A glycine in the middle of a helix is the most distinctive residue of this site on ribosomal protein uL13 from Thermoprotei. Having no side chain, it leaves a shallow hollow among larger neighbors. The binder is a helical miniprotein of 92 residues. All structures and binding outcomes here come from computation, and none has been measured.

Target: MSEERVIVNGENQILGRMCSMVIRYLKEGKKVAIVNAKKIVISGDKRKVIEGYKLLFEVRTMYNPEKSGIRRPRNPQRIVKRTIRGMLPKNESGKKMLKMVKVYNDIPPYLQSEKMISFPEANNSRLKGYYVYLSEVAKEMGWRHA

Starting binder: GPSLKERIKRMIRVMVRIAKRFAKKGLSSAKEFLETVKKKVEEKGLDNFTKDELEELFKQFLDFVKEYLGGFDFDPFIDDLKDLFDDFLHHH

Structure prediction before any mutation:
């Protein structure tokens, strides 16, 4: 019997809420795969959400100008991974838990037949206001999914 | 690597640049932040800001960013900014 793994379908899951639930599994010592990251949602006005993510990037590049010369695609997978990193302890335990998370923009072939869960508490049906898909945010940040 | 004073100055310059953009959009709290920084620079010079003064400015900065951007999903974003601030003060 291999170590237990949880596969989370990110489709229509609210980013912050879903990541908080994933943290619970990581603290139990479980590995987590998050699929359909491009279809995860962020609550809020689209323009303000995108402006917020552009602000975060701007702070990072201006704070560390030497690292600003290294461009990395800002895709939905990386946005989710960074969100989880921000919720974990900044120590060796947190680093180990972060390595236990794999995030995929789509569903990789080797996971197609696996059972998947989603969190009712994080479903976008709970939103009364505006929301935006993570793929839309990433495209505004320069993501090209071709 | 850069001294603590140089890191403090860089962080202040980053916050001022962002605050100017929000002030142009009409956010009065960003204008208040800019006035606070301007007065402190006029009184003591940018080289003489302490770590405690930077922390107070950073709290004001987070307040107006959160006011403008708002929303449930921005809590991890705010945590990410705090991480950058902590890395900045740790040095290296």
């Amino acid at each position: 019997m291999s170590e237990e793994r949880v596969i989370v379908n990110g489709e229509n899951q609210i980013l912050g809420r879903m990541c908080s639930m994933v943290i619970r599994y990581l603290k139990e010592g479980k590995k987590v795969a998050i699929v359909n990251a491009k279809k995860i949602v962020i609550s809020g006005d689209k323009r303000k959400v995108i402006e917020g993510y552009k602000l975060l990037f701007e702070v990072r590049t201006m704070y560390n100008p030497e690292k600003s010369g290294i461009r990395r695609p800002r895709n939905p997978q990386r946005i989710v991974k960074r969100t989880i990193r921000g919720m974990l302890p900044k120590n060796e335990s947190g680093k180990k838990m972060l390595k236990m998370v794999k995030v995929y923009n789509d569903i990789p072939p080797y996971l197609q037949s696996e059972k998947m869960i989603s969190f009712p508490e994080a479903n976008n049906s709970r939103l009364k206001g505006y929301y935006v898909y993570l793929s839309e945010v990433a495209k505004e940040m320069g993501w090209r999914h071709a | 690597g850069p001294s603590l004073k140089e890191r403090i100055k860089r962080m202040i310059r980053v916050m001022v640049r962002i605050a100017k953009r929000f002030a142009k959009k009409g956010l009065s709290s960003a204008k208040e932040f800019l006035e606070t920084v301007k007065k402190k620079v006029e009184e003591k010079g940018l080289d003489n800001f302490t770590k405690d003064e930077l922390e107070e400015l950073f709290k004001q900065f987070l307040d107006f960013v959160k006011e403008y951007l708002g929303g449930f999903d921005f809590d991890p974003f705010i945590d990410d900014l705090k991480d950058l601030f902590d890395d900045f003060l740790h040095h290296h």

The glycine is the target's Gly52, and its helix also presents Lys48, Glu51, Leu55, Leu56, Glu58 and Val59 to the binder's first, third and fourth helices. Each step mutates the binder and compares the result with the incumbent, the best design so far.

## Step 1: Position 10

Arg10Asp reverses a charge in the first helix, where the arginine only grazes the target's Met62, Tyr63 and Pro65. Predicted affinity is about the same, and the starting design remains the incumbent. The aspartate makes no lasting contact, so the arginine probably contributes little.

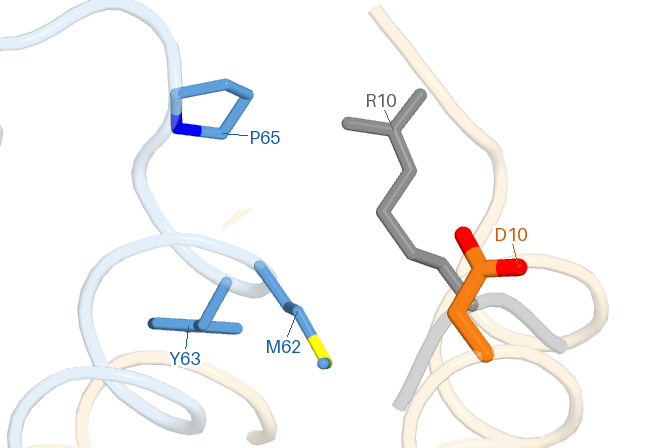
Arg10Asp near Met62, Tyr63 and Pro65, with the old side chain gray, the new one orange and target residues blue. Here and below, any dashes link polar atoms that lie close in one sampled model; the description keeps to bonds found in a majority of the models.

## Step 2: Positions 25 and 73

Lys25Tyr removes a salt bridge to the target's Glu51, while Asp73Glu lengthens a residue that brushes Ile14, Leu15, Gly16 and Ser43. The pair is expected to make little difference and is not kept. Tyr25 packs against Arg47 and Glu51 and hydrogen-bonds to the latter, apparently an even trade, while Glu73 stays on the fringe.

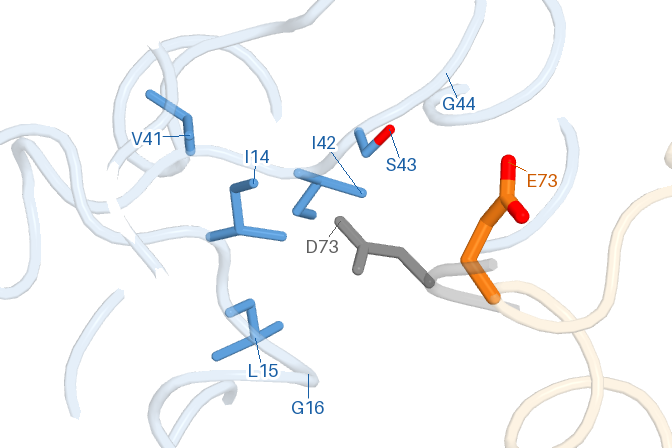
Asp73Glu beside the target's Ile14, Leu15, Gly16, Ser43 and Gly44.

## Step 3: Positions 69 and 74

Leu69Met changes a third-helix residue resting on the target's Lys48 and Gly52. Phe74Gln removes a fourth-helix ring in light contact with Lys48 and Val49. With predicted affinity essentially unchanged, the incumbent stays. Methionine covers the same residues as leucine, a plausible like-for-like exchange, and Gln74 finds no steady partner.

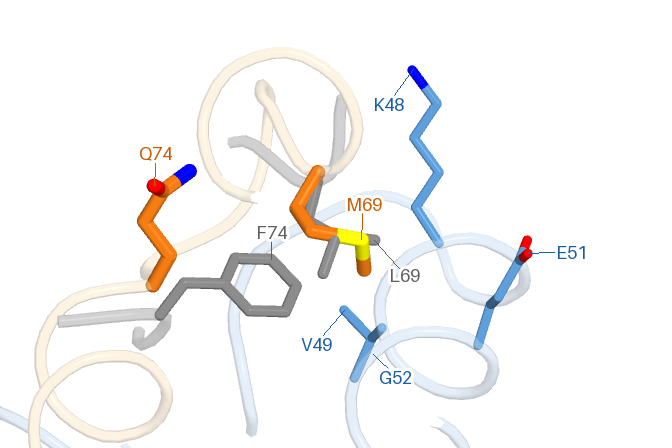
Leu69Met and Phe74Gln near the target's Lys48, Val49, Glu51 and Gly52.

## Step 4: Positions 21 and 65

Arg21Phe replaces a salt-bridge partner of the target's Glu58, and Val65Ala shortens a side chain lying against Leu55. Together they are expected to hurt, and both are discarded. The variant cannot be placed on the target with confidence, so its contacts are unknown. Losing the charge pair, the hydrophobic packing or both could be responsible.

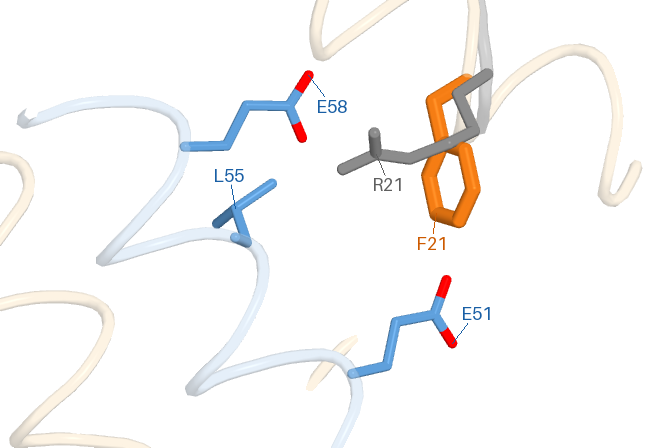
Arg21Phe near the target's Glu51, Leu55 and Glu58, with the variant laid onto the earlier design's pose.

## Step 5: Positions 77 and 80

Phe77Ile and Asp80Gln both lie in the fourth helix. The phenylalanine covers the target's Gly52, Leu55 and Leu56, while the aspartate touches Leu56 and forms a salt bridge with Arg60. Predicted affinity is much higher, and the double mutant becomes the incumbent.

Ile77 sits against Gly52 and Tyr53. Gln80 packs against Leu56 and Arg82 and hydrogen-bonds to Arg60 and Thr83, and the binder's Asp83 gains a salt bridge to Arg85. The smaller isoleucine may let the helices nest more closely, and glutamine's longer reach and ability to both donate and accept hydrogen bonds may suit its mixed surroundings. Neither mutation can be credited alone.

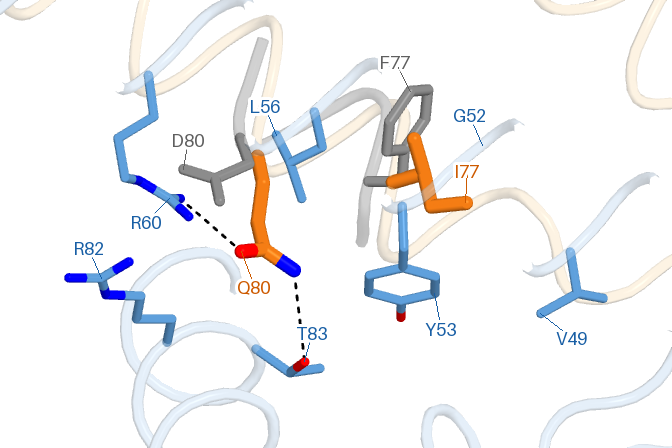
Phe77Ile and Asp80Gln among the target's Gly52, Tyr53, Leu56, Arg60, Arg82 and Thr83.

## Step 6: Position 69

Leu69Phe enlarges a residue whose contact is now with the target's Gly52. This is expected to help, and it is carried forward. The ring spans Lys48, Glu51 and Gly52. A flat aromatic face can lie close to the backbone at a glycine and against the aliphatic stems of charged neighbors, which probably fills the hollow better than leucine or methionine does.

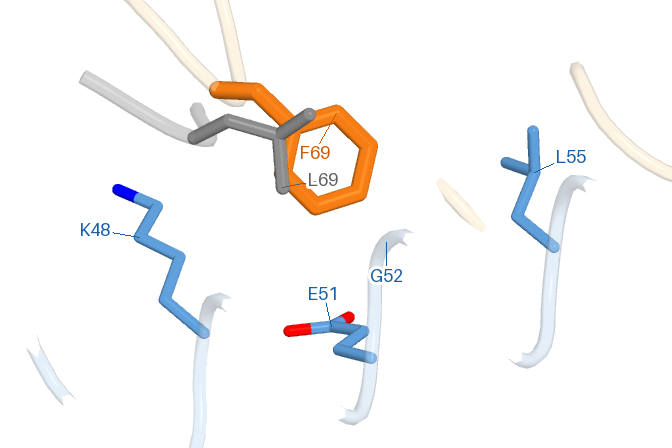
Leu69Phe against the target's Lys48, Glu51, Gly52 and Leu55.

## Step 7: Positions 79 and 88

Asp79Leu alters a residue touching the target's Gly86, and Phe88Val shrinks one touching Tyr63. Predicted affinity hardly moves, so neither is adopted. Leu79 lies against Met87 instead, and Val88 still reaches Tyr63. Both positions seem tolerant, although opposing effects could cancel.

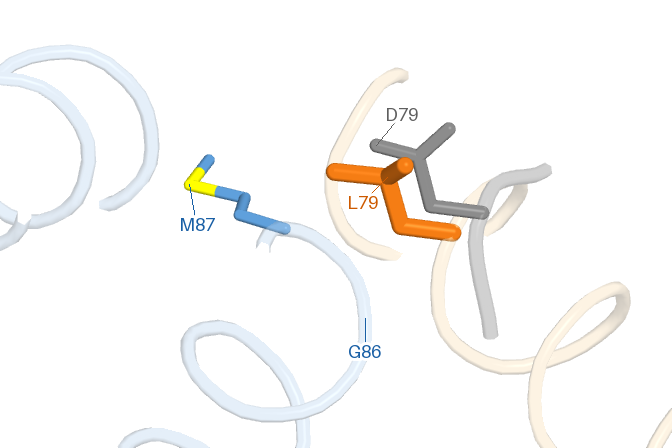
Asp79Leu beside the target's Gly86 and Met87.

## Step 8: Position 88

Phe88Tyr adds a hydroxyl to the ring that meets the target's Tyr63. It is expected neither to help nor to hurt, and phenylalanine stays. The tyrosine keeps the same contact and gains no hydrogen bond to the target, suggesting that simple packing suffices here.

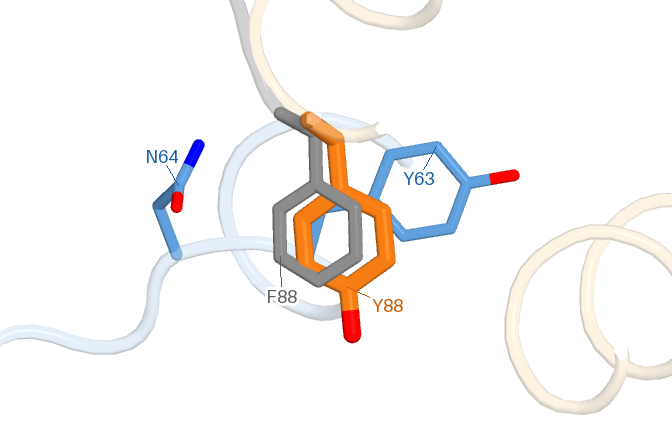
Phe88Tyr next to the target's Tyr63 and Asn64.

## Step 9: Positions 58 and 87

The binder's Phe58Leu changes a third-helix residue with no regular target contact, and Asp87Ser removes a salt bridge to the target's Arg85. The incumbent holds, as predicted affinity is about level. Neither new residue engages the target. The lost bridge may be worth little because water competes for exposed charges at the edge of an interface.

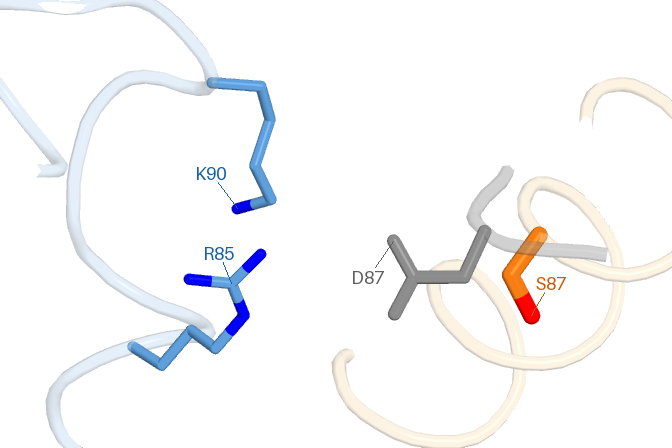
Asp87Ser near the target's Arg85 and Lys90.

## Step 10: Position 80

Gln80Phe replaces the amide that packs against the target's Leu56 and Arg82 and hydrogen-bonds to Thr83. Predicted affinity is far lower, and glutamine is retained. The ring touches Tyr53, Leu56, Ile79, Arg82 and Thr83, but cannot supply the hydrogen bond. Its bulk may also crowd polar groups that need a partner, so broader contact need not mean a better fit.

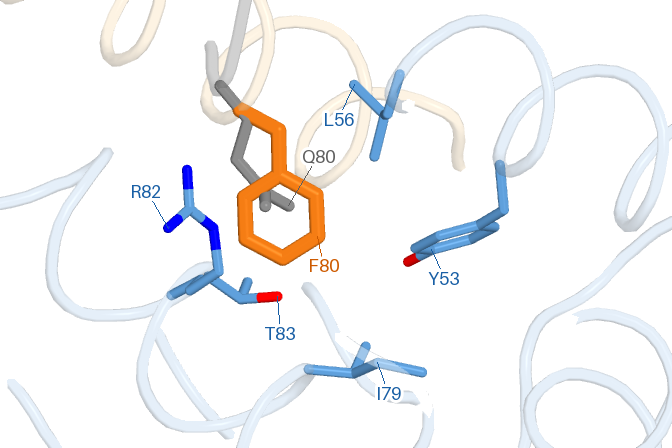
Gln80Phe among the target's Tyr53, Leu56, Ile79, Arg82 and Thr83.

## Step 11: Position 76

Pro76Ile changes a residue early in the fourth helix that rests on the target's Thr83. The mutation is expected to hurt and is dropped. Isoleucine adds contacts with Leu15 and Gly16, but the binder's Tyr68 loses its packing on Lys48, and Phe74 loses Lys48 and Val49. Proline's compact, rigid ring may hold this stretch in register with the target.

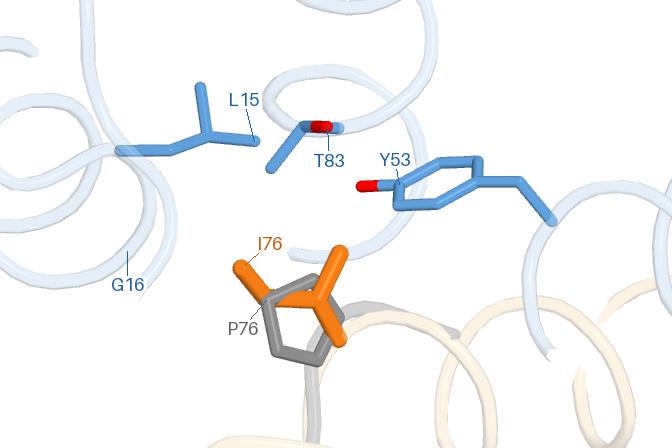
Pro76Ile near the target's Leu15, Gly16, Tyr53 and Thr83.

## Step 12: Positions 58 and 77

The binder's Phe58Met revisits a position without steady target contact, while Ile77Leu swaps isomers against the target's Gly52 and Tyr53. No real change in affinity is predicted, and the incumbent stands. Met58 stays out of the interface and Leu77 keeps isoleucine's partners, so size may matter more than branching at 77.

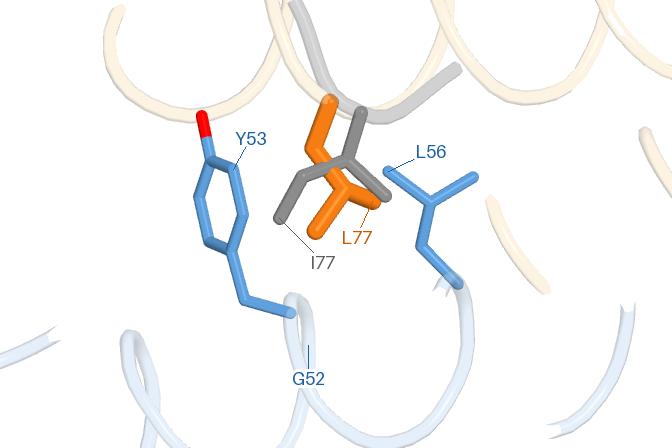
Ile77Leu against the target's Gly52, Tyr53 and Leu56.

## Step 13: Position 73

Asp73Trp replaces a small acid that now touches and hydrogen-bonds to the target's Ser43. Predicted affinity is higher, making this the new incumbent. The indole spreads over Ile42, Ser43, Lys48 and Val49, while the binder's Phe74 gives up its contacts with the last two. Burying this largely nonpolar patch, which glutamate does not engage in step 2, probably outweighs the lost hydrogen bond.

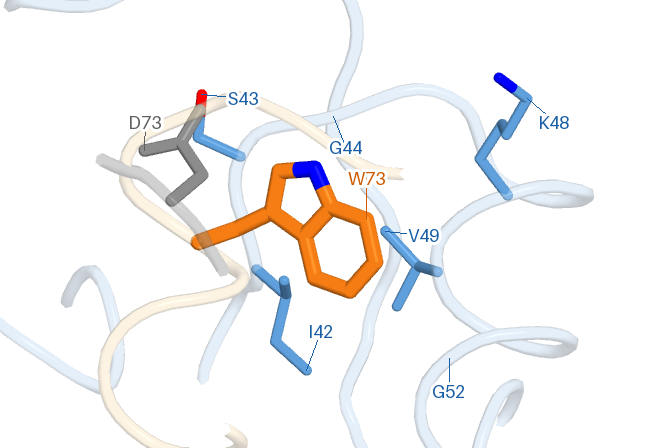
Asp73Trp among the target's Ile42, Ser43, Lys48 and Val49.

## Step 14: Positions 22 and 72

Phe22Leu trims a first-helix residue lying on the target's Leu55, and Phe72Glu puts an acid in place of a fourth-helix ring with no stable target contact. The combination is expected to help, and both mutations are kept. Glu72 forms a salt bridge with the target's Arg17, Leu22 only skims Glu51, and Trp73 extends to Tyr53. The new charge pair is a plausible cause, but the two mutations are not tested separately.

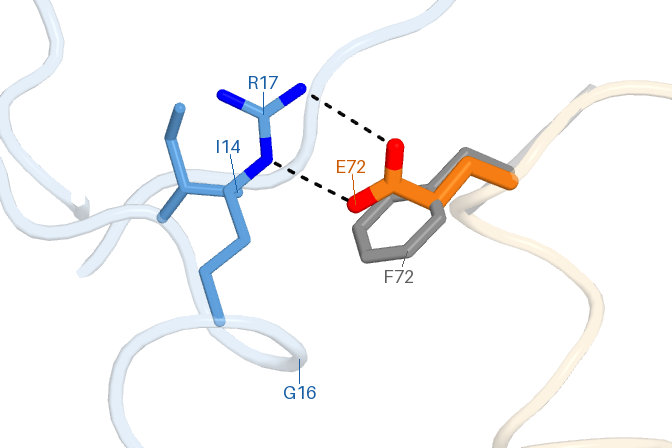
Phe72Glu near the target's Ile14, Gly16 and Arg17.

## Step 15: Positions 10 and 81

Arg10Trp changes a residue now against the target's Pro65. Leu81Trp enlarges a fourth-helix residue seated on Leu55, Leu56 and Val59. The pair is expected to hurt badly, and the incumbent is unchanged.

Trp10 meets Met62 and Tyr63, and Trp81 keeps leucine's partners. The binder's Arg17 and Ile18 both lose contact with the target's Glu58. An oversized residue at 81 could wedge the first helix away, though Trp10 may share the blame.

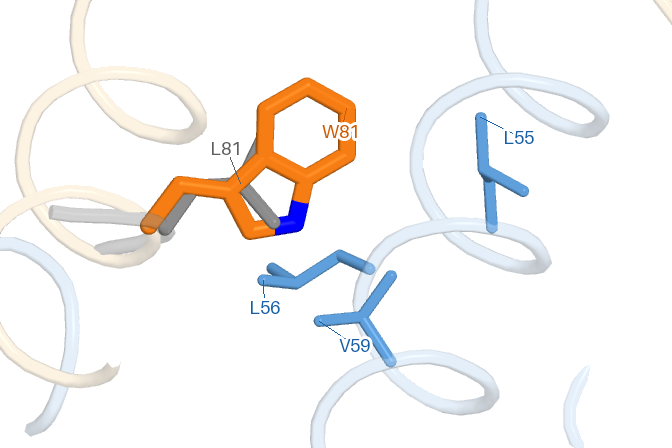
Leu81Trp against the target's Leu55, Leu56 and Val59.

## Step 16: Position 22

Leu22Pro alters the first-helix residue that lightly touches the target's Glu51. Predicted affinity is lower, so leucine stays. Proline makes no lasting contact. The binder's Arg21 switches its salt bridge from Glu58 to Glu51, Lys25 loses Glu51, and Ile18 leaves Glu58. Lacking a backbone amide hydrogen, proline probably distorts the helix that positions these residues.

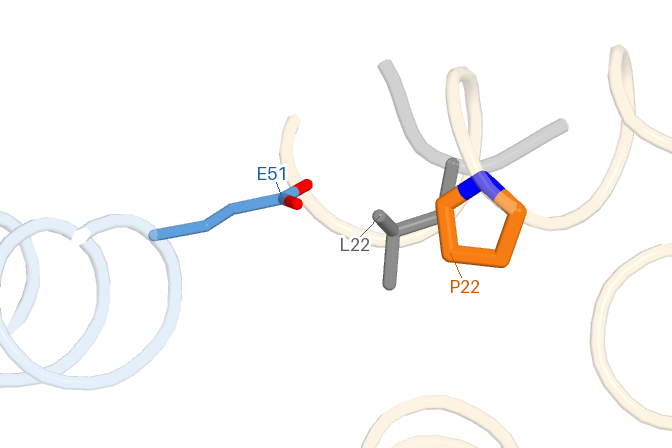
Leu22Pro near the target's Glu51.

## The resulting design

The best design is the incumbent from step 14, carrying Phe22Leu, Leu69Phe, Phe72Glu, Asp73Trp, Phe77Ile and Asp80Gln. Its predicted affinity is far higher than that of the starting binder, and its interface is modelled with confidence.

Final binder: GPSLKERIKRMIRVMVRIAKRLAKKGLSSAKEFLETVKKKVEEKGLDNFTKDELEELFKQFLDFVKEYFGGEWFDPIIDQLKDLFDDFLHHH

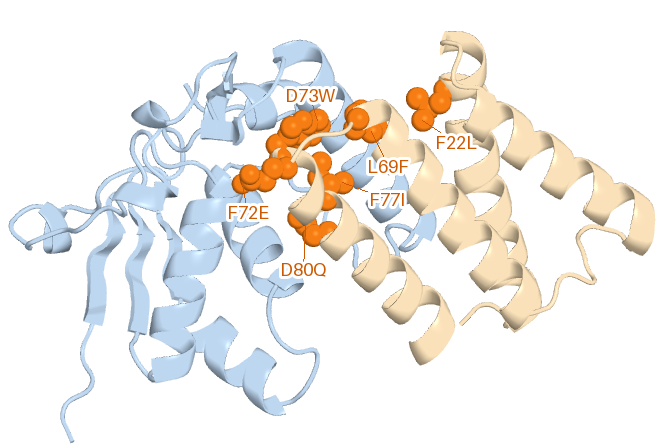
The whole final complex, with the target pale blue, the binder pale orange and side chains that differ from the start as orange spheres.

## What the target wants

The predictions favor close nonpolar packing around the target's Gly52: phenylalanine at binder position 69, tryptophan at 73 reaching toward Ile42 and Val49, and isoleucine or leucine at 77. Beside them, the binder's Val14, Ile18, Leu81 and Leu84 cover the stretch from Leu55 to Tyr63. Position 80 favors glutamine, which combines packing with hydrogen bonding near the target's Arg60 and Thr83.

Complementary charges border this core. The binder's Arg17 and Arg21 pair with Glu58, and Lys25 with Glu51, while its Glu72 and Asp83 meet the target's Arg17 and Lys90. Tyr68 adds hydrogen bonds at Lys48 and Glu51. Binder positions 58, 79, 87 and 88 appear forgiving of the substitutions tried.

The predictions argue against phenylalanine at 80, isoleucine in place of Pro76, and proline at 22 within the first helix. They also disfavor tryptophans at 10 and 81 together, and the joint loss of Arg21 and Val65.